Changing an antibody against an ArsR/SmtB family transcription factor

The target is an ArsR/SmtB family transcription factor from Gammaproteobacteria: MSLPTSESLCSPQLFFKALAEPTRLKIILLLFKKTELCVCDFTQVFAMEQPRISRYLAELKGFDLIVGERRGKWVYYRLNINAGDWRYDVIQTTLAQQADFIKTELATLLSADNCC

The starting Fv, with heavy (H:) and light (L:) chains each numbered sequentially and unprefixed residues belonging to the target: VH: QVQLPESGPRLVKPSETLSLTCSVSGEPMYYVHDQWTWIRQHPGKGLEWIGNIDVIEMTNYSPSLKTRLTISIDTSKNQFYLRLNSATAADTAVYYCARMKGHIGDGGGRFNRIDVWGQGTTVTVSS VL: DIVMTQSPLSLPVTPGEPASISCRSSQSLLKYRGPQQLDWYLQKPGQSPQLLIYLVSKRYSGVPDRFSGSGSGTYFTLKISRVEAEDVGVYYCMQSNQLPYTFGQGTKVEIK

Structure prediction before any mutation:
Amino acid sequence: MSLPTSESLCSPQLFFKALAEPTRLKIILLLFKKTELCVCDFTQVFAMEQPRISRYLAELKGFDLIVGERRGKWVYYRLNINAGDWRYDVIQTTLAQQADFIKTELATLLSADNCC
Amino acid sequence: QVQLPESGPRLVKPSETLSLTCSVSGEPMYYVHDQWTWIRQHPGKGLEWIGNIDVIEMTNYSPSLKTRLTISIDTSKNQFYLRLNSATAADTAVYYCARMKGHIGDGGGRFNRIDVWGQGTTVTVSS
Amino acid sequence: DIVMTQSPLSLPVTPGEPASISCRSSQSLLKYRGPQQLDWYLQKPGQSPQLLIYLVSKRYSGVPDRFSGSGSGTYFTLKISRVEAEDVGVYYCMQSNQLPYTFGQGTKVEIK
């Protein structure tokens, strides 16, 4: 079994595989709408412990779909997908047509104090 | 070519609800980062941002109007709406609908700008 | 709220000469990531406003190169290198760095 190449990380199959898990998909949709979020935003939104959230983020980072940046003691994440990328349009259409999928999570983000 | 005509009653009595419709043509309401926006301009005065809505129905309201203000959207009709309850003479203004085009920059920062304005409609609140 | 303060509020100009309008914000518009969201709009007499400059210094499509924007932090400037008669109207700066979005009071540019 050979290791994936950089070309396979951009493949449609790997992209949709990354999004096939509900929590990973929600993280991607939330980052698409809110531009950047930190780990504690995700712990509040999903009501999960930080180590579990960090595993999902590490998986998405492994798919090359997000990048993290440390600011003090917190890491902030954003999408590694720009306008003009076909994956941008897939995420855009998904959120525009299926916003109810993250309705609860969005409501929590809008009502919560900034924890970072 | 995107156009944003405003429509609604031009005269509103005090204590009644000011209601306006913005009909969007030229492009569908699609991108979740676009902010469908209301701005007003009092007679002889400057511009005031009132609030906005996006296609997933997230709203932001000016704090000074928030208790009286409702903005709604119907993407199937390509329209968004303004309701301002309990109108007073201080609400007399030209009302503009506008599109704030949303974009995520190369560095990951979000930015927006008003790239399209409606023609404006004058609403007078008077007994 | 970020208060935007323009100076001058009235600017009589002679065609062919330069003009300069300043805009001050009550809070810095610098961000950890991404550009400062400071825009300039022109409202010509009897018209809706139109975008001239966004992100401090970027000219919008179709805007003549005699218009330029600059600044950072709390102080921003719109310059017209050579004023033309069609440039009359009211100029507004606007910040969309944070809610609520706010405009300056406007600068009325007139031919003297």
């Amino acid at each position: 079994m050979s290791l994936p190449t950089s070309e396979s990380l951009c493949s449609p199959q790997l992209f949709f595989k990354a999004l096939a898990e509900p929590t990973r998909l929600k993280i991607i949709l939330l980052l698409f709408k809110k531009t950047e979020l930190c780990v504690c935003d995700f712990t509040q939104v999903f009501a999960m412990e930080q180590p579990r959230i960090s595993r999902y983020l590490a998986e998405l980072k492994g798919f090359d779909l997000i990048v993290g940046e440390r600011r003090g003691k917190w890491v902030y994440y954003r999408l590694n997908i720009n306008a003009g990328d076909w994956r941008y349009d897939v995420i855009q259409t998904t959120l525009a047509q299926q916003a109810d999928f993250i309705k609860t999570e969005l409501a929590t983000l809008l009502s919560a104090d900034n924890c970072c | 070519q995107v156009q944003l005509p405003e429509s609604g009653p031009r005269l509103v009595k005090p204590s009644e609800t000011l209601s306006l419709t913005c009909s969007v043509s030229g492009e569908p309401m699609y991108y979740v980062h676009d902010q469908w926006t209301w701005i007003r301009q009092h007679p002889g005065k400057g511009l005031e941002w009132i609030g906005n809505i996006d296609v997933i129905e997230m709203t932001n309201y000016s704090p000074s109007l928030k208790t009286r203000l409702t903005i709604s959207i119907d993407t199937s009709k390509n329209q968004f709406y303004l309701r301002l309850n309990s109108a007073t003479a201080a609400d007399t203004a030209v009302y503009y609908c506008a599109r704030m085009k949303g974009h995520i920059g190369d560095g990951g920062g979000r930015f927006n700008r008003i790239d399209v304005w409606g023609q404006g409609t004058t609403v007078t609140v008077s007994s | 709220d970020i208060v935007m303060t323009q100076s001058p509020l009235s600017l009589p100009v002679t065609p062919g000469e330069p003009a300069s309008i300043s805009c001050r914000s009550s809070q810095s518009l610098l961000k950890y990531r991404g550009p400062q969201q400071l825009d300039w709009y022109l409202q010509k007499p009897g018209q809706s406003p139109q975008l001239l400059i966004y992100l401090v210094s970027k000219r919008y499509s179709g805007v003549p190169d005699r218009f330029s924007g600059s600044g950072s932090g709390t102080y921003f400037t719109l310059k017209i290198s050579r004023v033309e008669a069609e440039d009359v109207g009211v100029y507004y700066c606007m910040q969309s760095n944070q809610l609520p979005y706010t405009f300056g009071q406007g600068t009325k540019v007139e031919i003297k």

All structures and outcomes here are computed rather than measured, so real binding may differ.

Round 1 applies H:Y30N/H:I56W/H:G107W to the starting design, the first reference, and predicted affinity decreases sharply. In the reference, H:Tyr30 hydrogen-bonds to Gln92 and Thr93, while H:Ile56 rests against Lys33, Leu95 and Ala99. Tryptophan may be too bulky there, but the variant has no reliable pose to show which change matters.

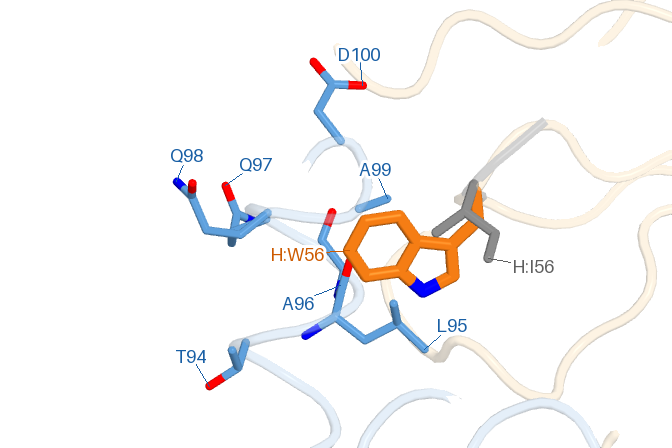
H:I56W near Leu95 and Ala99, overlaid on the reference pose, with the old side chain gray, the new one orange and target residues blue. Dashes in these pictures mark polar contacts in a single prediction; the text counts only contacts that most of the models share.

Round 2, H:V32K/H:G107Q, underperforms badly in silico. H:Val32 normally sits among Phe32, Gln92, Leu95 and Ala96, a largely nonpolar patch that probably suits a charged lysine poorly. Again the complex cannot be modelled with confidence.

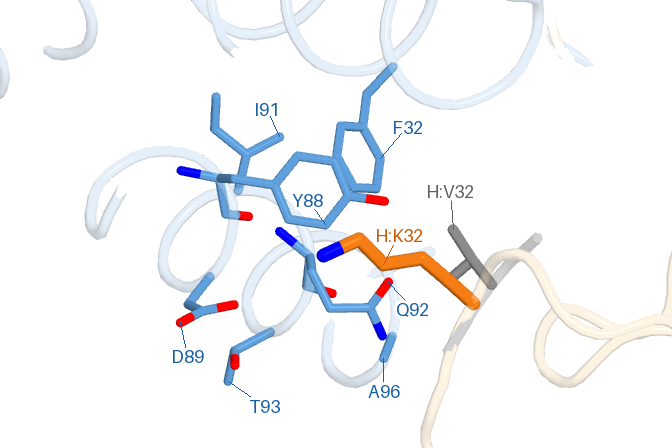
H:V32K near Phe32, Gln92 and Ala96, overlaid on the reference pose.

Round 3, H:G107Y/L:Y32D/L:R33T, is inferior by the score. The light chain gives up its hydrogen bond from L:Tyr32 and its salt bridge from L:Arg33, both to Glu69, and the replacements reach only Arg71. H:Tyr107, like the glycine, just grazes Arg78, offering little compensation.

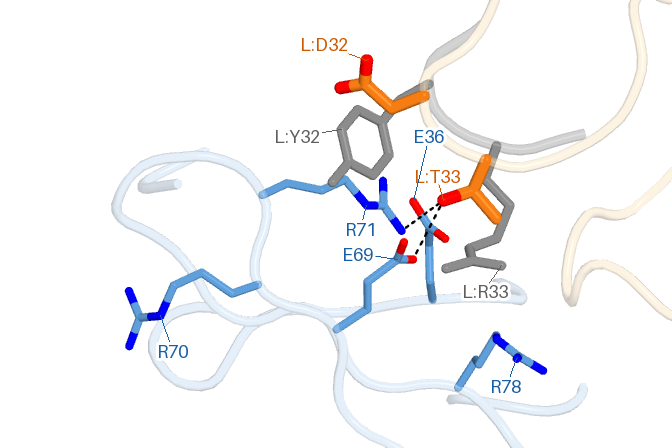
L:R33T and L:Y32D with Glu69, Arg71 and Arg78.

With H:G107Q/H:G108A in round 4, predicted affinity increases, and this becomes the reference. Neither new residue holds a steady target contact, so contacts do not explain the gain. Replacing glycines may stiffen CDR-H3. The result also points to H:V32K as the likelier problem in round 2.

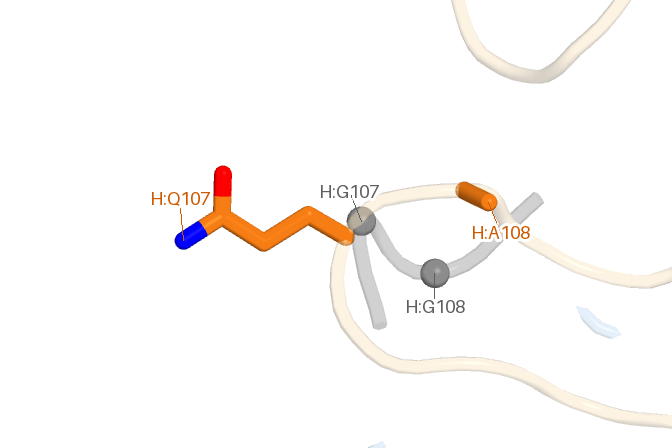
H:G108A and H:G107Q, with the old binder overlaid on the new pose and no target residue close enough to draw.

Round 5, H:Y30F/H:R110Q, outperforms the reference in silico and replaces it. H:Phe30 loses the hydroxyl's bond to Thr93 but keeps the backbone bond to Gln92, and lies against a helical stretch including Thr93, Ala96 and Gln97. H:Gln110 gives up a hydrogen bond to the Lys33 backbone, but also removes a positive charge beside that lysine. Broader packing and reduced repulsion could both contribute.

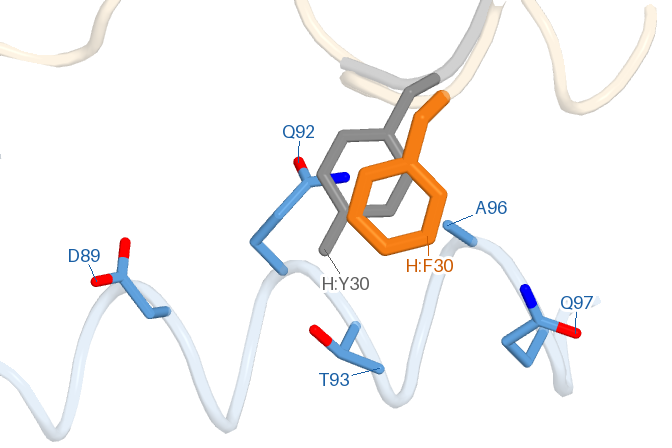
H:Y30F with Gln92, Thr93, Ala96 and Gln97.

In round 6, H:G105L/L:R33E is expected to reduce affinity. H:Leu105 gains packing against Leu79, Ile81, Asn82 and Tyr88, though neighboring H:Ile104 loses its backbone bond to Tyr88. L:Glu33 pairs with Arg78 but lies near Glu36 and Glu69. On this mixed-charge surface, reversing the charge seems to exchange one repulsion for another.

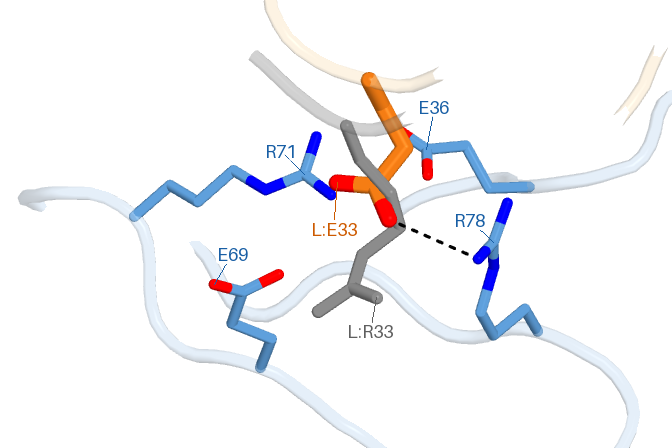
L:R33E with Glu36, Glu69, Arg71 and Arg78.

Round 7 tries H:Y31E/H:V32Y/H:H103R, and predicted affinity decreases steeply, with no dependable pose. The changes remove the H:Tyr31 ring from Gln92 and put a large ring in place of H:Val32. Crowding at that site is plausible but unproven.

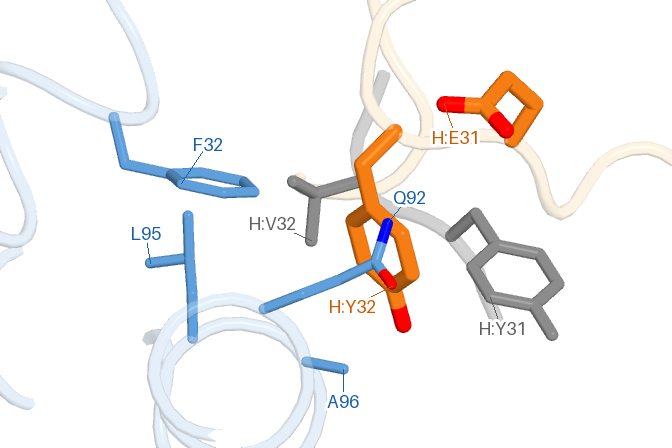
H:V32Y and H:Y31E with Phe32, Gln92, Leu95 and Ala96.

Round 8, H:F30Q/H:H33I/H:G109S, leaves predicted affinity about the same, so the reference stays. H:Gln30 keeps only the backbone bond to Gln92. H:Ile33 still touches Phe32 but cannot make histidine's hydrogen bonds to the Phe32 backbone and Tyr88. New backbone bonds from H:Gln107 to Arg78, Ile81 and Asn82 may offset these losses.

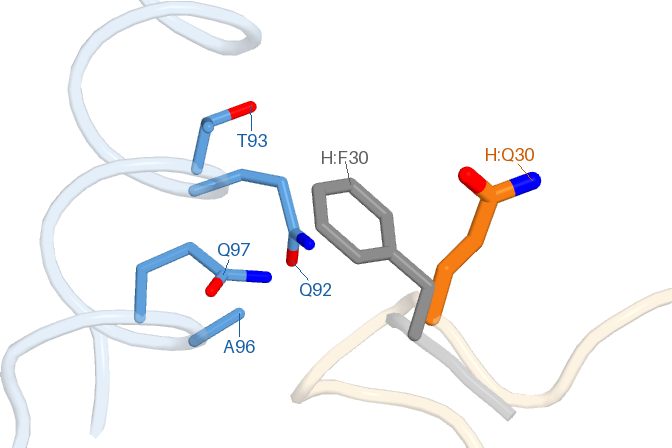
H:F30Q with Gln92, Thr93, Ala96 and Gln97.

H:H33Q/H:D106N, in round 9, underperforms in silico. H:Gln33 preserves the Phe32 contacts, and H:Asn106 adds hydrogen bonds around Arg78, Asn80 and Asn82. However, both H:Gln33 and H:Ile104 lack the reference's bonds to Tyr88, which may outweigh the additions.

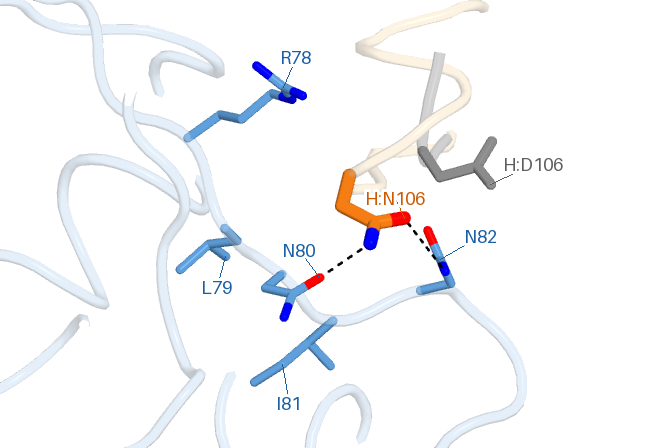
H:D106N with Arg78, Asn80 and Asn82.

Round 10, H:Y31K/H:I56L/L:R33F, is far inferior by the score. H:Lys31 hardly reaches Gln92, where tyrosine packed, and H:Leu56 exchanges contact with Ala99 for Leu95. L:Phe33 lies against Glu69 and Arg71 but cannot form a salt bridge. The drop may reflect several losses together.

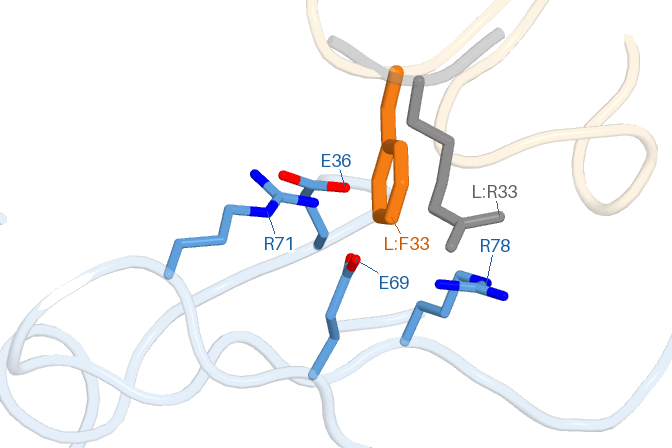
L:R33F with Glu69, Arg71 and Arg78.

Round 11 introduces H:Y31V/H:D54N, which is expected to reduce affinity greatly. No trustworthy pose emerges. In the reference, H:Asp54 in CDR-H2 forms a salt bridge with Lys33, which neutral asparagine cannot reproduce. Shrinking the side chain beside Gln92 may also hurt.

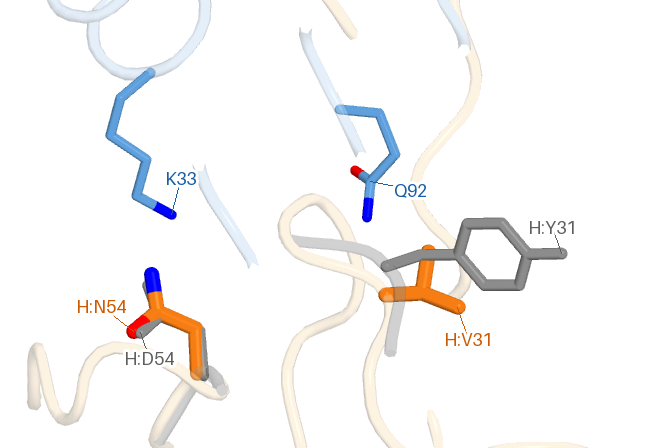
H:Y31V and H:D54N with Lys33 and Gln92, overlaid on the reference pose.

For round 12, H:Y31I/H:G105F/L:R33I, predicted affinity decreases. H:Ile31 still packs against Gln92, and H:Phe105 reaches Phe32, Leu79, Ile81, Asn82 and Tyr88. Yet H:His33 and H:Ile104 lose their bonds to Tyr88, and L:Ile33 touches only Arg71, without the Glu69 salt bridge. As in round 6, extra packing at H:105 is not enough to carry the combination.

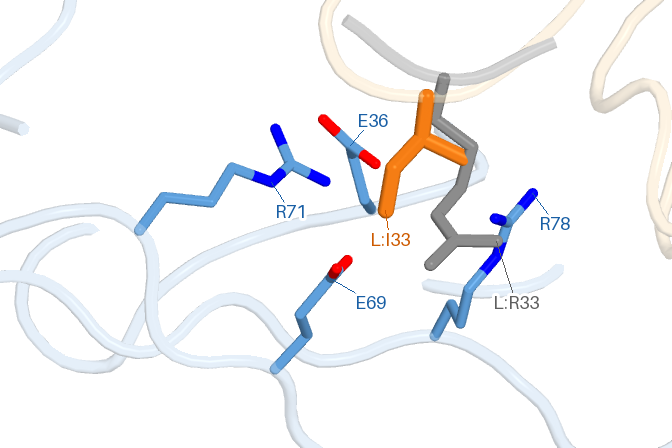
L:R33I with Glu69, Arg71 and Arg78.

Round 13, H:A108G/L:R33Y, underperforms the reference in silico. H:Ala108, which in the current reference leans on Arg78, loses that contact as glycine. L:Tyr33 hydrogen-bonds to Arg78 but gives up the pairing with Glu69, and H:Ile104 again loses its Tyr88 bond. Either change could be responsible.

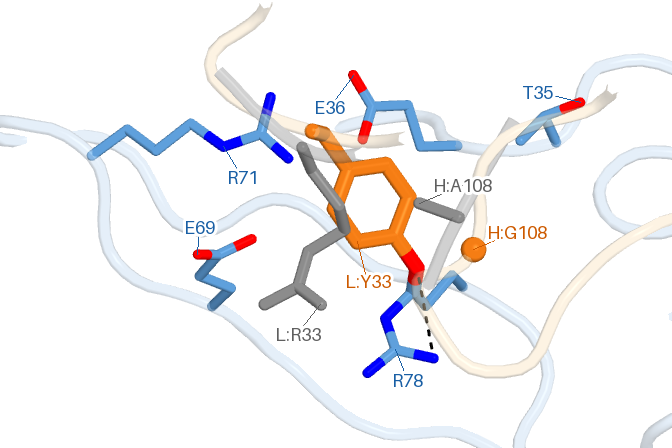
L:R33Y and H:A108G with Thr35, Glu69 and Arg78.

In round 14, H:F30Y/H:V32T/L:Y32L proves much inferior by the score. H:Tyr30 regains its bond to Thr93 but covers less of the helix, and L:Leu32 keeps the Arg71 contact. H:Thr32, though valine-sized, hydrogen-bonds to Gln92 and no longer packs against Phe32. H:Ile104 also leaves Phe32, and H:His33 loses its Tyr88 bond, suggesting that this patch prefers a nonpolar partner.

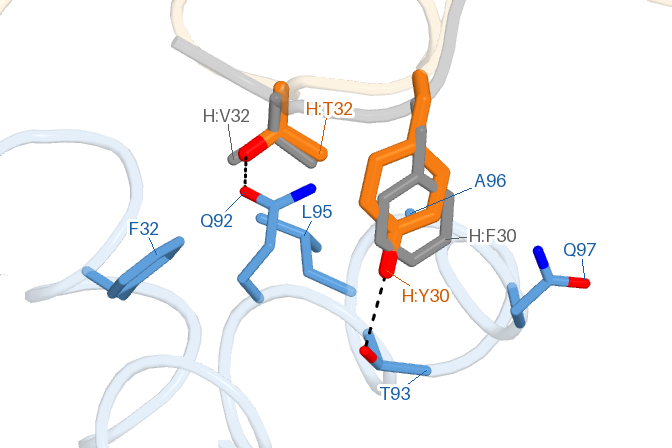
H:V32T and H:F30Y with Phe32, Gln92, Thr93, Leu95 and Ala96.

Round 15, H:M58I/H:I104W/H:A108G, is expected to enhance affinity and becomes the reference. H:Ile58 keeps methionine's contacts with Lys33, Leu106 and Leu110. H:Trp104 packs against Phe32, Leu79 and Tyr88 and hydrogen-bonds to the Ile81 backbone, fitting uses for a broad ring with an NH donor. H:Gly108 bonds backbone to backbone with Ile81, while the H:Gln107 backbone engages Arg78 and Asn82. Glycine at H:108 also appeared in round 13, so its value may depend on the surrounding loop.

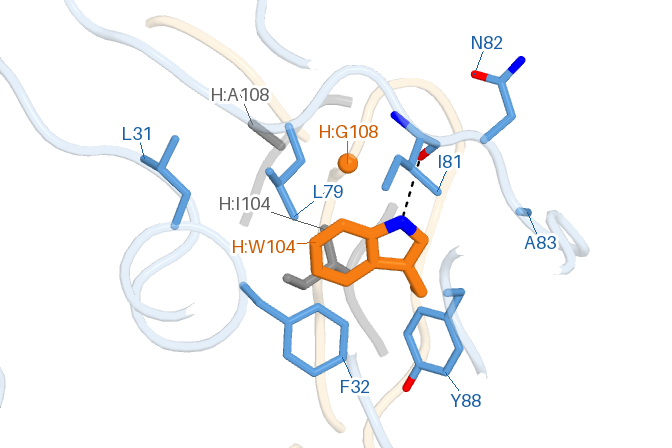
H:I104W and H:A108G with Phe32, Leu79, Ile81 and Tyr88.

With H:D54N/H:D106T in round 16, predicted affinity decreases drastically and the pose becomes uncertain. H:Asp106 only brushes Asn82 and Ala83 in the reference, so the lost salt bridge from H:Asp54 to Lys33 is the stronger suspect, echoing round 11.

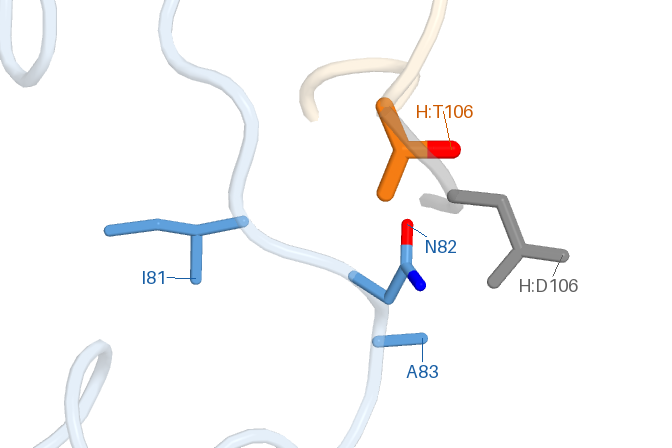
H:D106T near Ile81, Asn82 and Ala83, overlaid on the reference pose.

Round 17, H:Q107R/H:G108V/L:Y32A, is inferior by the score. The backbone bonds from H:107 and H:108 disappear, perhaps because branched valine cannot adopt glycine's conformation. L:Ala32 also loses tyrosine's packing against Glu69 and Arg71. New bonds from H:Asp106 and H:Gln110 apparently do not compensate.

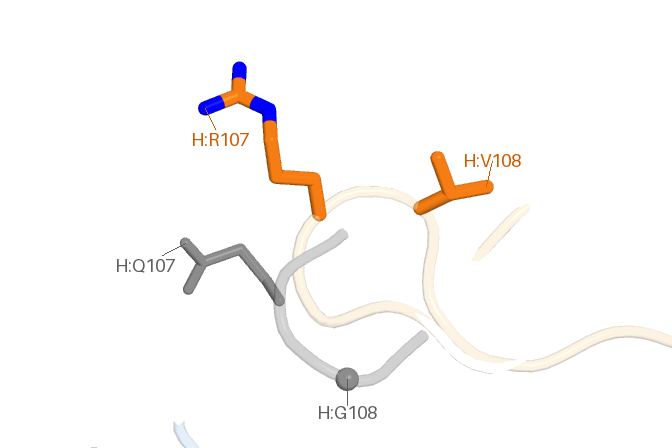
H:Q107R and H:G108V, with the old binder overlaid on the new pose and no target residue close enough to draw.

The best design is that of round 15, carrying H:Y30F/H:M58I/H:I104W/H:G107Q/H:R110Q, with H:108 back to glycine. It far outperforms the start in silico, and its interface is predicted with confidence: VH: QVQLPESGPRLVKPSETLSLTCSVSGEPMFYVHDQWTWIRQHPGKGLEWIGNIDVIEITNYSPSLKTRLTISIDTSKNQFYLRLNSATAADTAVYYCARMKGHWGDQGGQFNRIDVWGQGTTVTVSS VL: DIVMTQSPLSLPVTPGEPASISCRSSQSLLKYRGPQQLDWYLQKPGQSPQLLIYLVSKRYSGVPDRFSGSGSGTYFTLKISRVEAEDVGVYYCMQSNQLPYTFGQGTKVEIK

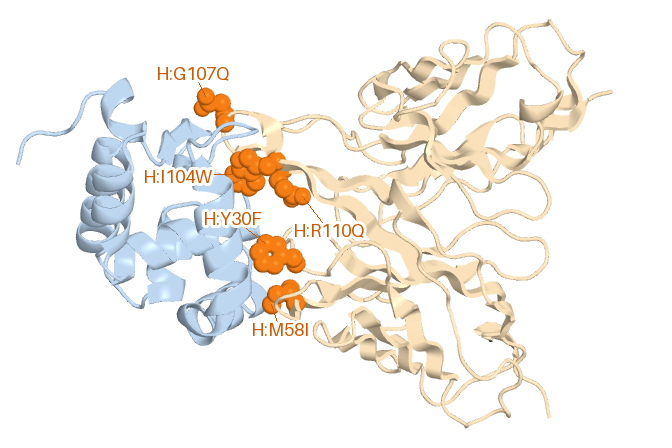
The final complex, with the target pale blue, the binder pale orange and side chains that differ from the start as orange spheres.

The predictions favor nonpolar cover for Phe32 and the Gln92 to Ala99 helix: small, hydrophobic H:Val32, flanked by aromatic H:Phe30 and H:Tyr31, with H:His33 bonding to the Phe32 backbone and Tyr88. Around Lys33 they favor an acid at H:54, aliphatic residues at H:56 and H:58, and a neutral H:110. In CDR-H3 they favor tryptophan at H:104, with H:Gln107 and H:Gly108 offering backbone bonds to Arg78, Ile81 and Asn82. On the light chain they favor keeping L:Tyr32 against Glu69 and Arg71, and L:Arg33 against Arg78, although its Glu69 salt bridge is absent from the final model.

The predictions disfavor charged, polar or bulky replacements for H:Val32, neutralizing H:Asp54, enlarging H:Gly105, and replacing H:Tyr31, L:Tyr32 or L:Arg33. Every round combines changes, so these preferences are inferred from patterns rather than established for single residues.